# A nanobody interface on a streptococcal DNA-binding protein

Target, a DNA-binding protein from Streptococcus: MNIKYISVENSIAEWADKKGILKRWDGLNQYTLSRWIKEMRENRTFSMYVINPTHKLVFINLEGFESFLRW

Starting nanobody: QVQLQESGGGLVQAGGSLRLSCAASGSISGIVYMGWYRQAPGKEREQVAGIDSDGNTGYADSVKGRFTISRDNDTVYLQMNSLKPEDTAVYYCAAIFLISEPLSSYRLYWGQGTQVTVSS

A model of the two together, with the target as the first chain:
């Protein structure tokens, strides 16, 4: 499924930082999460769901992360 | 609701400079990041530069040393120097807004885009 990044403003609304991801997936550790974020960033299917706006911030689209886990 | 208004795009010769502005208005309490993305025809949207509320910045490798992001209150600026034809794209302002601190959840907002065209 190809998602138009701009045209889905109202359907993909919620993002989380790493802390927010770890709160939602109990048992997931930071090391594993960092590896998966890197994998998502390097995969064109999932790269739109990861934003690294500064060297201190990363945001992950919640729907995109859930899709990555089912992939 | 947050509204983002870009300005400063246009046509410029290679080697020239442009300064983009993005002003945020509306319910702007909670903005933790503002930045710039760009999209050229047939390509995916890519991050160009961003700045967080603490002043930390990030740049794409392709623009480091040529572009500078800065922030003044609710307005973010992108100074683009030494422009190349490869910088031709629609530039979009983006903002990330905290919606729940306990849940660490955020929302991403986009501006309408402003065209930058660099001629050789």
């Amino acid at each position: 499924m190809n998602i138009k990044y701009i045209s889905v403003e109202n359907s993909i609304a919620e993002w989380a930082d790493k802390k927010g991801i770890l709160k939602r997936w109990d048992g997931l550790n930071q090391y594993t999460l960092s590896r998966w974020i890197k994998e998502m960033r390097e995969n064109r299917t999932f790269s739109m769901y990861v934003i690294n706006p500064t060297h201190k911030l990363v945001f992950i689209n919640l729907e995109g992360f859930e899709s990555f886990l089912r992939w | 609701q947050v509204q983002l208004q870009e300005s400063g795009g246009g046509l410029v010769q290679a080697g020239g400079s442009l300064r983009l502005s993005c002003a945020a208005s509306g319910s702007i309490s909670g903005i933790v990041y503002m930045g710039w993305y760009r999209q050229a025809p047939g390509k995916e949207r890519e991050q160009v530069a961003g700045i967080d509320s603490d002043g930390n910045t990030g740049y794409a490798d392709s623009v480091k040393g040529r572009f500078t992001i800065s922030r003044d209150n609710d307005t973010v600026y992108l100074q683009m120097n030494s422009l190349k034809p490869e910088d031709t794209a629609v530039y979009y302002c983006a903002a990330i807004f905290l919606i729940s601190e306990p849940l660490s959840s955020y929302r991403l907002y986009w501006g309408q885009g402003t065209q930058v065209t660099v001629s050789s």

## The site

The site comprised a target strand at Glu14 to Ala16, a helix carrying Lys19 to Arg24, and a loop region from Ile51 to Phe59. The nanobody's CDR3 lay along the strand and reached the helix, while CDR1, CDR2 and framework residue Gln47 met the loop region. Numbering is sequential along each chain, and all mutations were in the binder. Every structure and binding outcome here was computed, and none was measured experimentally.

## CDR3 along the target strand and helix

Trial 1 combined Ile96Asn and Leu108Arg. Ile96 had rested on target Phe59, and Leu108 on target Trp15 and Ile51. The variant was predicted to bind far worse than the start. It could not be placed reliably, leaving its contacts unknown, though a polar asparagine plausibly made a poor partner for the phenylalanine ring.

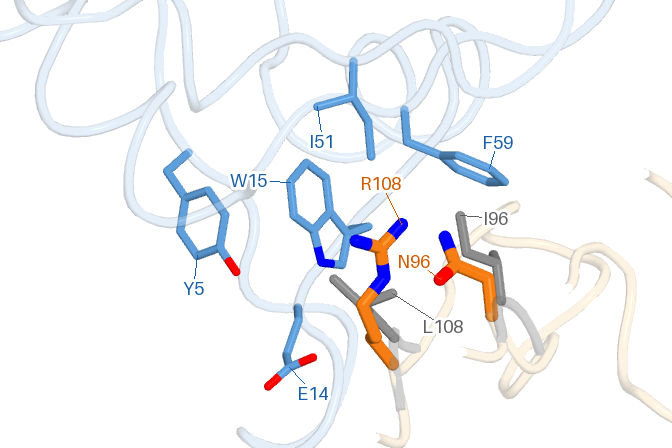
Ile96Asn and Leu108Arg near target Trp15, Ile51 and Phe59, with old side chains in gray, new ones in orange and target residues in blue. Here and below, any dashes link polar atoms that lie close in one sampled model; the text counts only contacts that most of the models share.

Trial 2 paired Leu108Arg with Leu103Gln, where the leucine's backbone had hydrogen-bonded to target Arg24. Predicted binding was essentially unchanged, and the starting design stayed. Gln103 kept the backbone bond, and Arg108 still lay against target Trp15 and Ile51, probably using its long aliphatic stem as leucine would. This pointed to Ile96Asn as the main liability in trial 1.

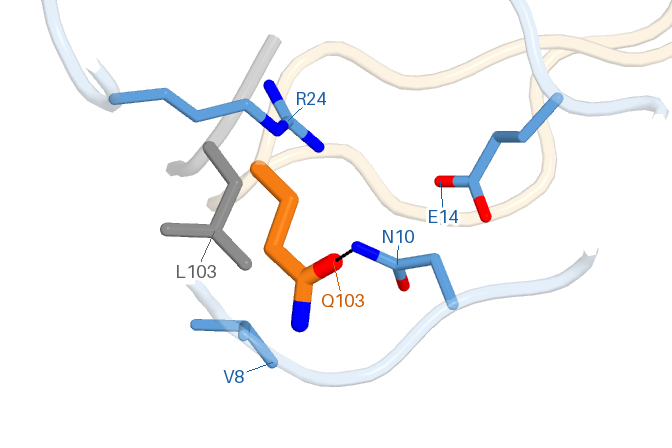
Leu103Gln beside target Val8, Asn10, Glu14 and Arg24.

Trial 3 introduced Pro102Glu and Ser104Tyr. Both original residues had hydrogen-bonded to target Lys23, the proline through its backbone. The pair was predicted to bind better and became the best design so far. Glu102 only grazed that lysine, but Tyr104 spread across target Asp17, Lys19, Gly20 and Lys23 and paired its backbone with that of Asp17. Covering the helix with a ring was the likelier source of the gain, although neither mutation was tested alone.

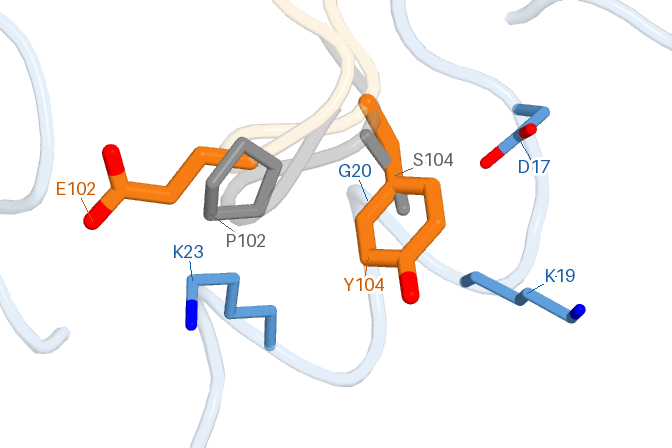
Pro102Glu and Ser104Tyr with target Asp17, Lys19, Gly20 and Lys23.

Trial 4 applied Leu103Gln and Leu108Arg to this new background. Here Leu103 had touched target Val8, Glu9 and Lys23 besides bonding to Arg24, and Leu108 had touched target Trp15 and Ile51. Predicted binding improved, and both mutations were carried forward. Gln103 retained target Val8 and Arg24, while Arg108 stayed on target Trp15, left Ile51 and added a backbone hydrogen bond to Glu14. Since the same pair had been neutral earlier, its value apparently depended on the changes at binder positions 102 and 104.

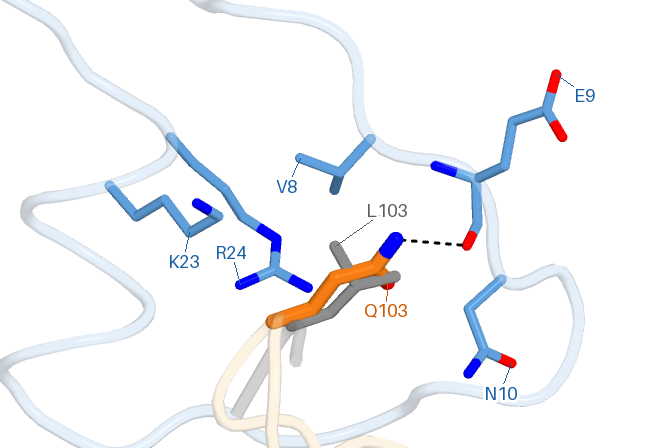
Leu103Gln among target Val8, Glu9, Asn10, Lys23 and Arg24.

## CDR2 and the start of CDR3

Trial 5 made Asp52Glu and Ile96Val. Asp52 had hydrogen-bonded to target Thr54 and touched Leu57, and Ile96 had met target Phe59. The result was predicted to bind worse than the best design so far. Both replacements kept those partners, but binder Asn56 lost its contacts with target His55 and Lys56. The longer acid may have displaced CDR2, or the smaller valine may have filled its space less well.

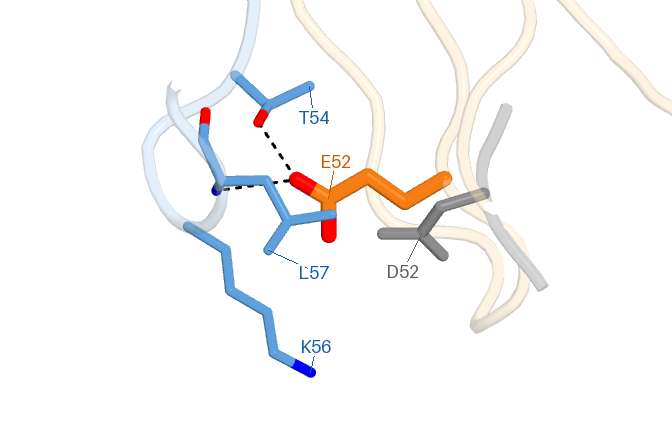
Asp52Glu next to target Thr54, Lys56 and Leu57.

Trial 6 moved a charge within CDR2 through Asp52Asn and Asn56Asp. Asp52 had engaged target Thr54 and Leu57, and Asn56 target His55 and Lys56. Worse binding was predicted. The hydrogen bond to target Thr54 passed to binder Asp56, which gave up its former partners, and binder Thr57 lost its backbone bond to target His55. The original arrangement of acid and amide seemed to fit this loop more closely.

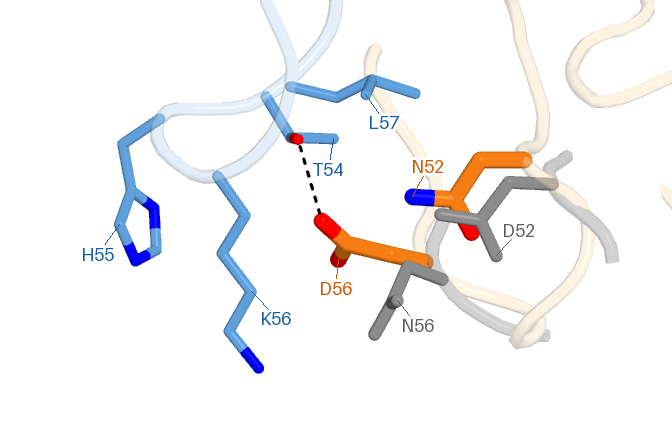
Asp52Asn and Asn56Asp along target Thr54 to Leu57.

In trial 7, Ile96Ala and Ile99Val shortened side chains that had touched target Phe59 and Ile12, respectively. This design was predicted to bind far worse. Both contacts survived, and Val99 also reached target Ala13, so the contacts did little to explain the drop. A loss of buried hydrophobic surface was one possibility.

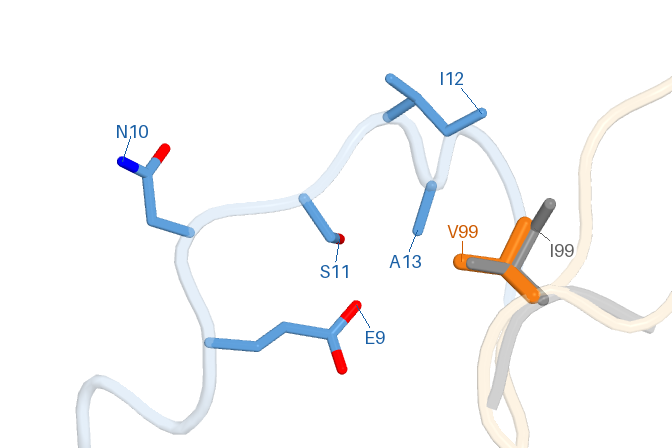
Ile99Val beside target Glu9 to Ala13.

## The CDR3 and CDR2 flanks

Trial 8 tested Tyr104Trp and Arg107Tyr. Tyr104 had covered target Asp17 and the helix, while Arg107 had lain against target Glu14 and hydrogen-bonded to the backbone of Ile12. Predicted binding fell sharply. Trp104 lacked the contact with target Lys23 and the backbone bond to Asp17. Tyr107 touched target Ala13 and Glu14 without bonding to Ile12, and binder Arg108 lost its bond to target Glu14. Either new ring could have disturbed the alignment of CDR3 along the strand.

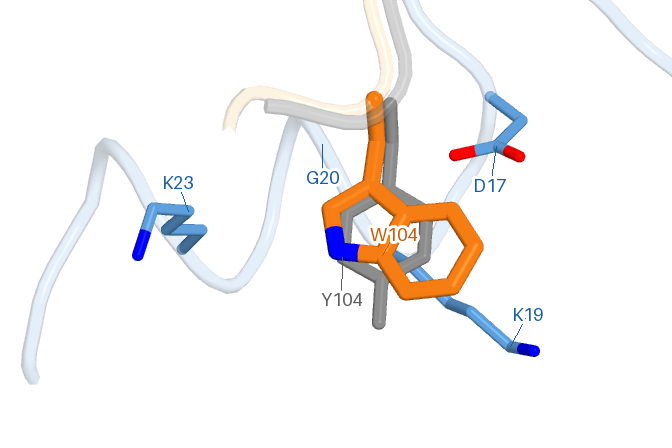
Tyr104Trp with target Asp17, Lys19, Gly20 and Lys23.

Trial 9 brought together Asn56Ser and Arg108Tyr. Asn56 had contacted target His55 and Lys56, and Arg108 target Glu14 and Trp15. The variant was predicted to bind far worse. Ser56 reached only target Lys56, and Tyr108 sat on target Trp15 and Ile51 without the bond to Glu14. Binder Asp52 and Asp54 formed salt bridges with target Lys56, but these apparently could not offset the losses, which included hydrogen bonds to target Thr54 and His55.

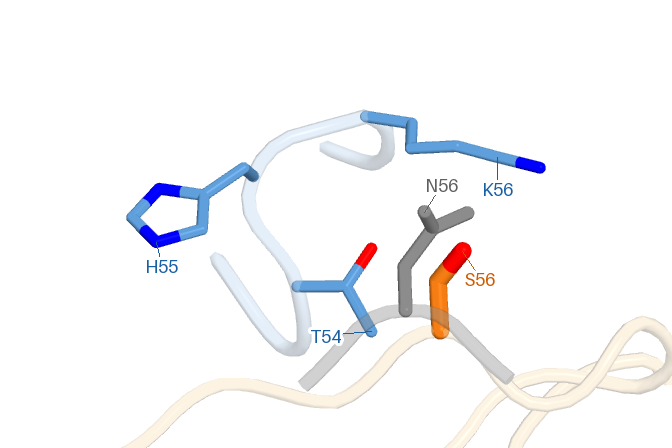
Asn56Ser near target Thr54, His55 and Lys56.

Trial 10 combined Tyr106Phe with Arg108Tyr. Tyr106 had paired its backbone with target Glu14 and Trp15, touched Ala16 and Phe59, and hydrogen-bonded to Asp17; Arg108 had met the same strand. Far worse binding was again predicted. Phe106 kept the packing but lost the bonds to target Asp17 and Glu14, and Tyr108 also lacked a bond to Glu14. A loosened strand pairing was a plausible cause, with Arg108Tyr under suspicion because it had also appeared in trial 9.

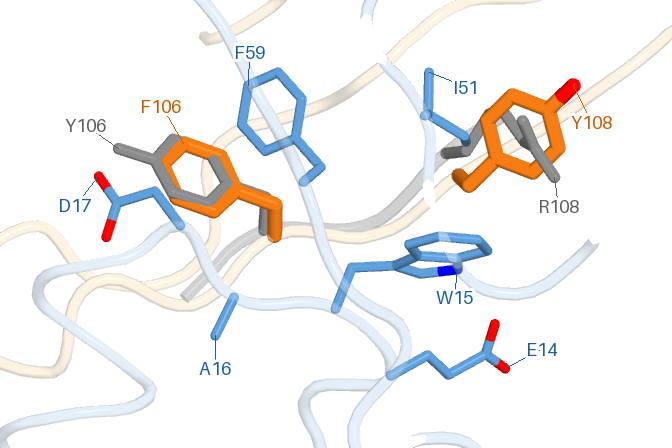
Tyr106Phe and Arg108Tyr with target Glu14 to Asp17, Ile51 and Phe59.

Trial 11 made Asp52Asn and Gly58Arg. Asp52 had held target Thr54 and Leu57, whereas Gly58 had only brushed target Pro53 and Thr54. The pair was predicted to bind worse. Arg58 lay across target Pro53 to His55 and bonded to the backbone of target Asn52, but binder Gln47 lost its own bond there. Binder Asn52 made no hydrogen bond to target Thr54. The new contacts thus seemed to come at the expense of existing ones.

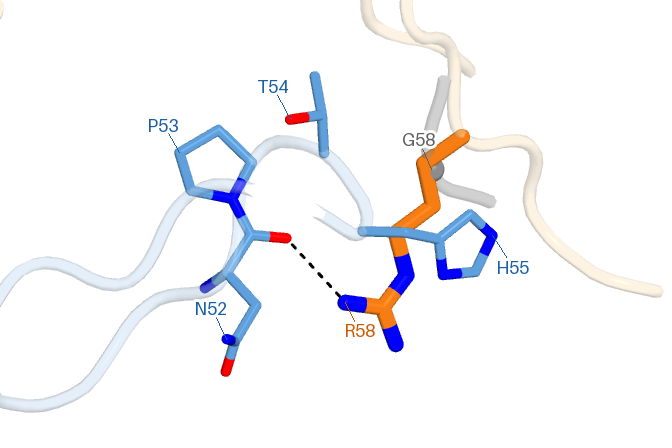
Gly58Arg alongside target Asn52 to His55.

Trial 12 relocated an arginine through Ser105Arg and Arg107Ala. Ser105 had made only glancing contacts around the strand, while Arg107 had engaged target Ile12 and Glu14. Predicted binding was much worse. Arg105 gained a salt bridge with target Glu9 and a hydrogen bond to Ser11, but Ala107 scarcely reached the target, and the backbone bonds from binder Tyr104 and Arg108 disappeared. Bonds along the strand probably mattered more than the added charge pair.

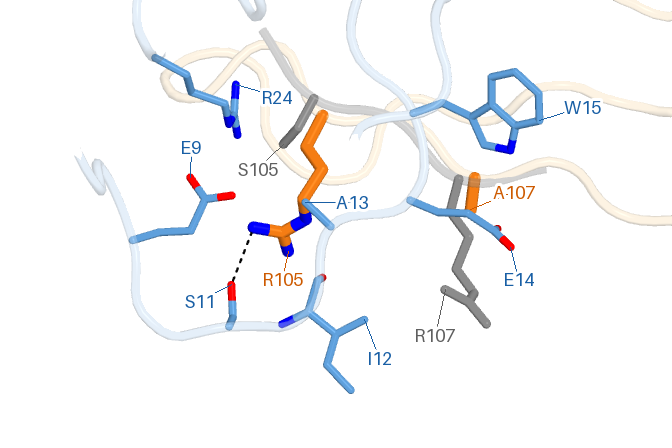
Ser105Arg and Arg107Ala amid target Glu9, Ser11 to Trp15 and Arg24.

Trial 13 joined Asp52Asn and Arg107Tyr, replacing residues that had hydrogen-bonded to target Thr54 and Ile12. This combination was predicted to bind far worse. Both bonds vanished, leaving binder Asn52 against target Leu57 and Tyr107 against target Glu14. Arginine's positive charge may also have suited that glutamate, consistent with the outcomes for both tyrosine and alanine at position 107.

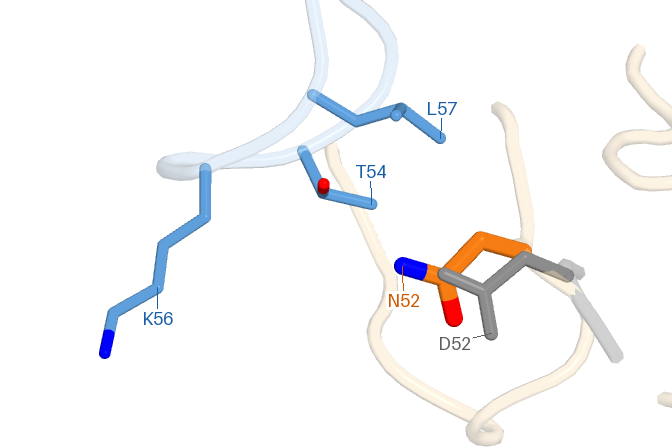
Asp52Asn beside target Thr54, Lys56 and Leu57.

## The aromatic positions and their surroundings

Trial 14 removed two hydroxyls with Tyr33Phe and Tyr106Phe. Tyr33 had rested on target Pro53 and Thr54, and Tyr106 had lain along the strand, hydrogen-bonded to target Asp17. The design was predicted to bind better, and both mutations were kept. Phe33 additionally reached target Leu57, while Phe106 lost the Asp17 bond but preserved its packing and backbone pairing. A more hydrophobic fit may have outweighed hydrogen bonds also lost by binder Gln47, Thr57 and Tyr104. The contrast with trial 10 further implicated Arg108Tyr, without showing that Tyr106Phe helped by itself.

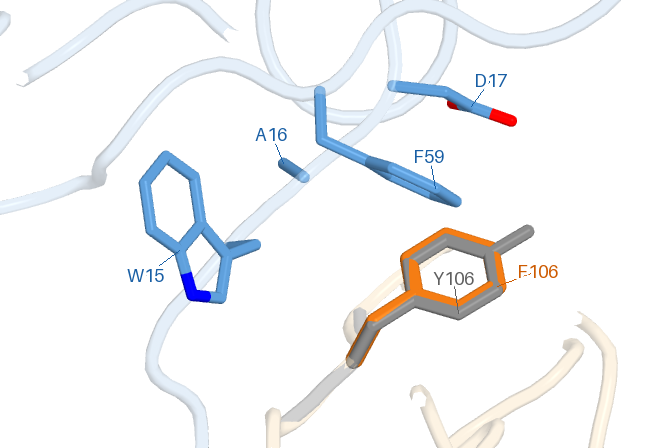
Tyr106Phe against target Trp15, Ala16, Asp17 and Phe59.

Trial 15 tried Phe33Met and Tyr104Arg. Phe33 had covered target Pro53, Thr54 and Leu57, and Tyr104 target Lys19, Gly20 and Lys23. Compared with the best design so far, the variant was predicted to bind worse. Met33 lost target Thr54, and Arg104 lost target Lys23 while forming a salt bridge with Asp17. Flat rings may have fitted these surfaces better than flexible chains, and the nearby lysines could have repelled the arginine.

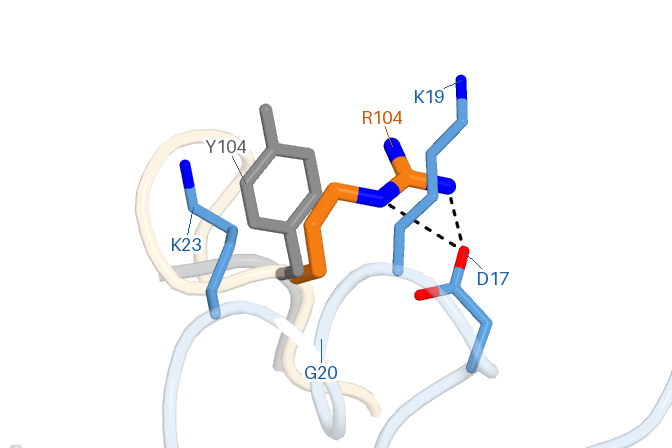
Tyr104Arg near target Asp17, Lys19, Gly20 and Lys23, with the old binder overlaid on the new pose.

Trial 16 made Asn56Ala and Arg108Asp. Asn56 had touched target Thr54 to Lys56, and Arg108 target Glu14 and Trp15. A large loss of binding was predicted. Ala56 retained only target Lys56 and Asp108 only target Trp15, while binder Phe106 and Arg107 lost their bonds to target Glu14 and Ile12. Repulsion between the new aspartate and that glutamate may have loosened CDR3, alongside the reduced CDR2 contact.

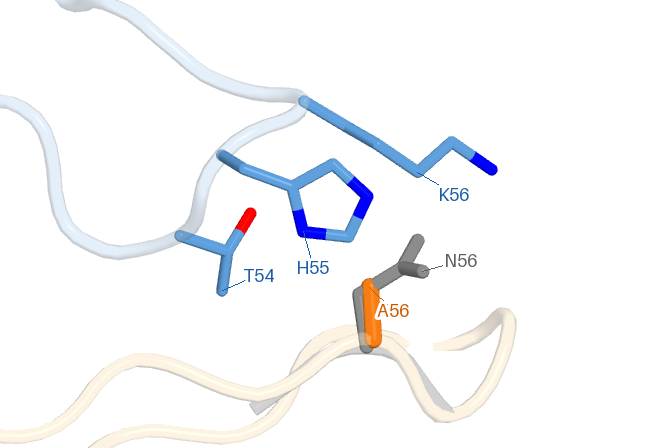
Asn56Ala facing target Thr54, His55 and Lys56.

## The whole interface

The overall best design came from trial 14 and carried Tyr33Phe, Pro102Glu, Leu103Gln, Ser104Tyr, Tyr106Phe and Leu108Arg. It was predicted to bind far better than the start, with a confidently modelled interface.

Final sequence: QVQLQESGGGLVQAGGSLRLSCAASGSISGIVFMGWYRQAPGKEREQVAGIDSDGNTGYADSVKGRFTISRDNDTVYLQMNSLKPEDTAVYYCAAIFLISEEQYSFRRYWGQGTQVTVSS

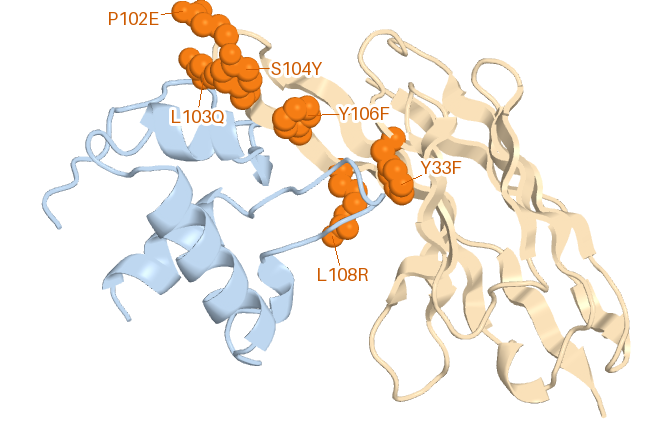
The final complex, with the target in pale blue, the binder in pale orange and side chains that differ from the start as orange spheres.

Because mutations came in pairs, preferences at single positions remained inferences. The predictions favored a CDR3 whose backbone paired with target Glu14 and Trp15, with phenylalanine or tyrosine at 106 and arginines at 107 and 108 near the glutamate. They also favored tyrosine at 104 across the target helix, and isoleucines at 96 and 99 against target Phe59 and Ile12. Facing target Pro53 to Leu57, the preferred binder residues were a nonpolar ring at 33, a short acid at 52 and asparagine at 56.

Predicted binding suffered in designs with a smaller or polar residue at 96, tryptophan or arginine at 104, tyrosine or aspartate at 108, or any tested replacement of binder Asp52, Asn56 or Arg107. New salt bridges did not rescue designs that gave up existing packing or backbone hydrogen bonds, so the predictions favored preserving those contacts first.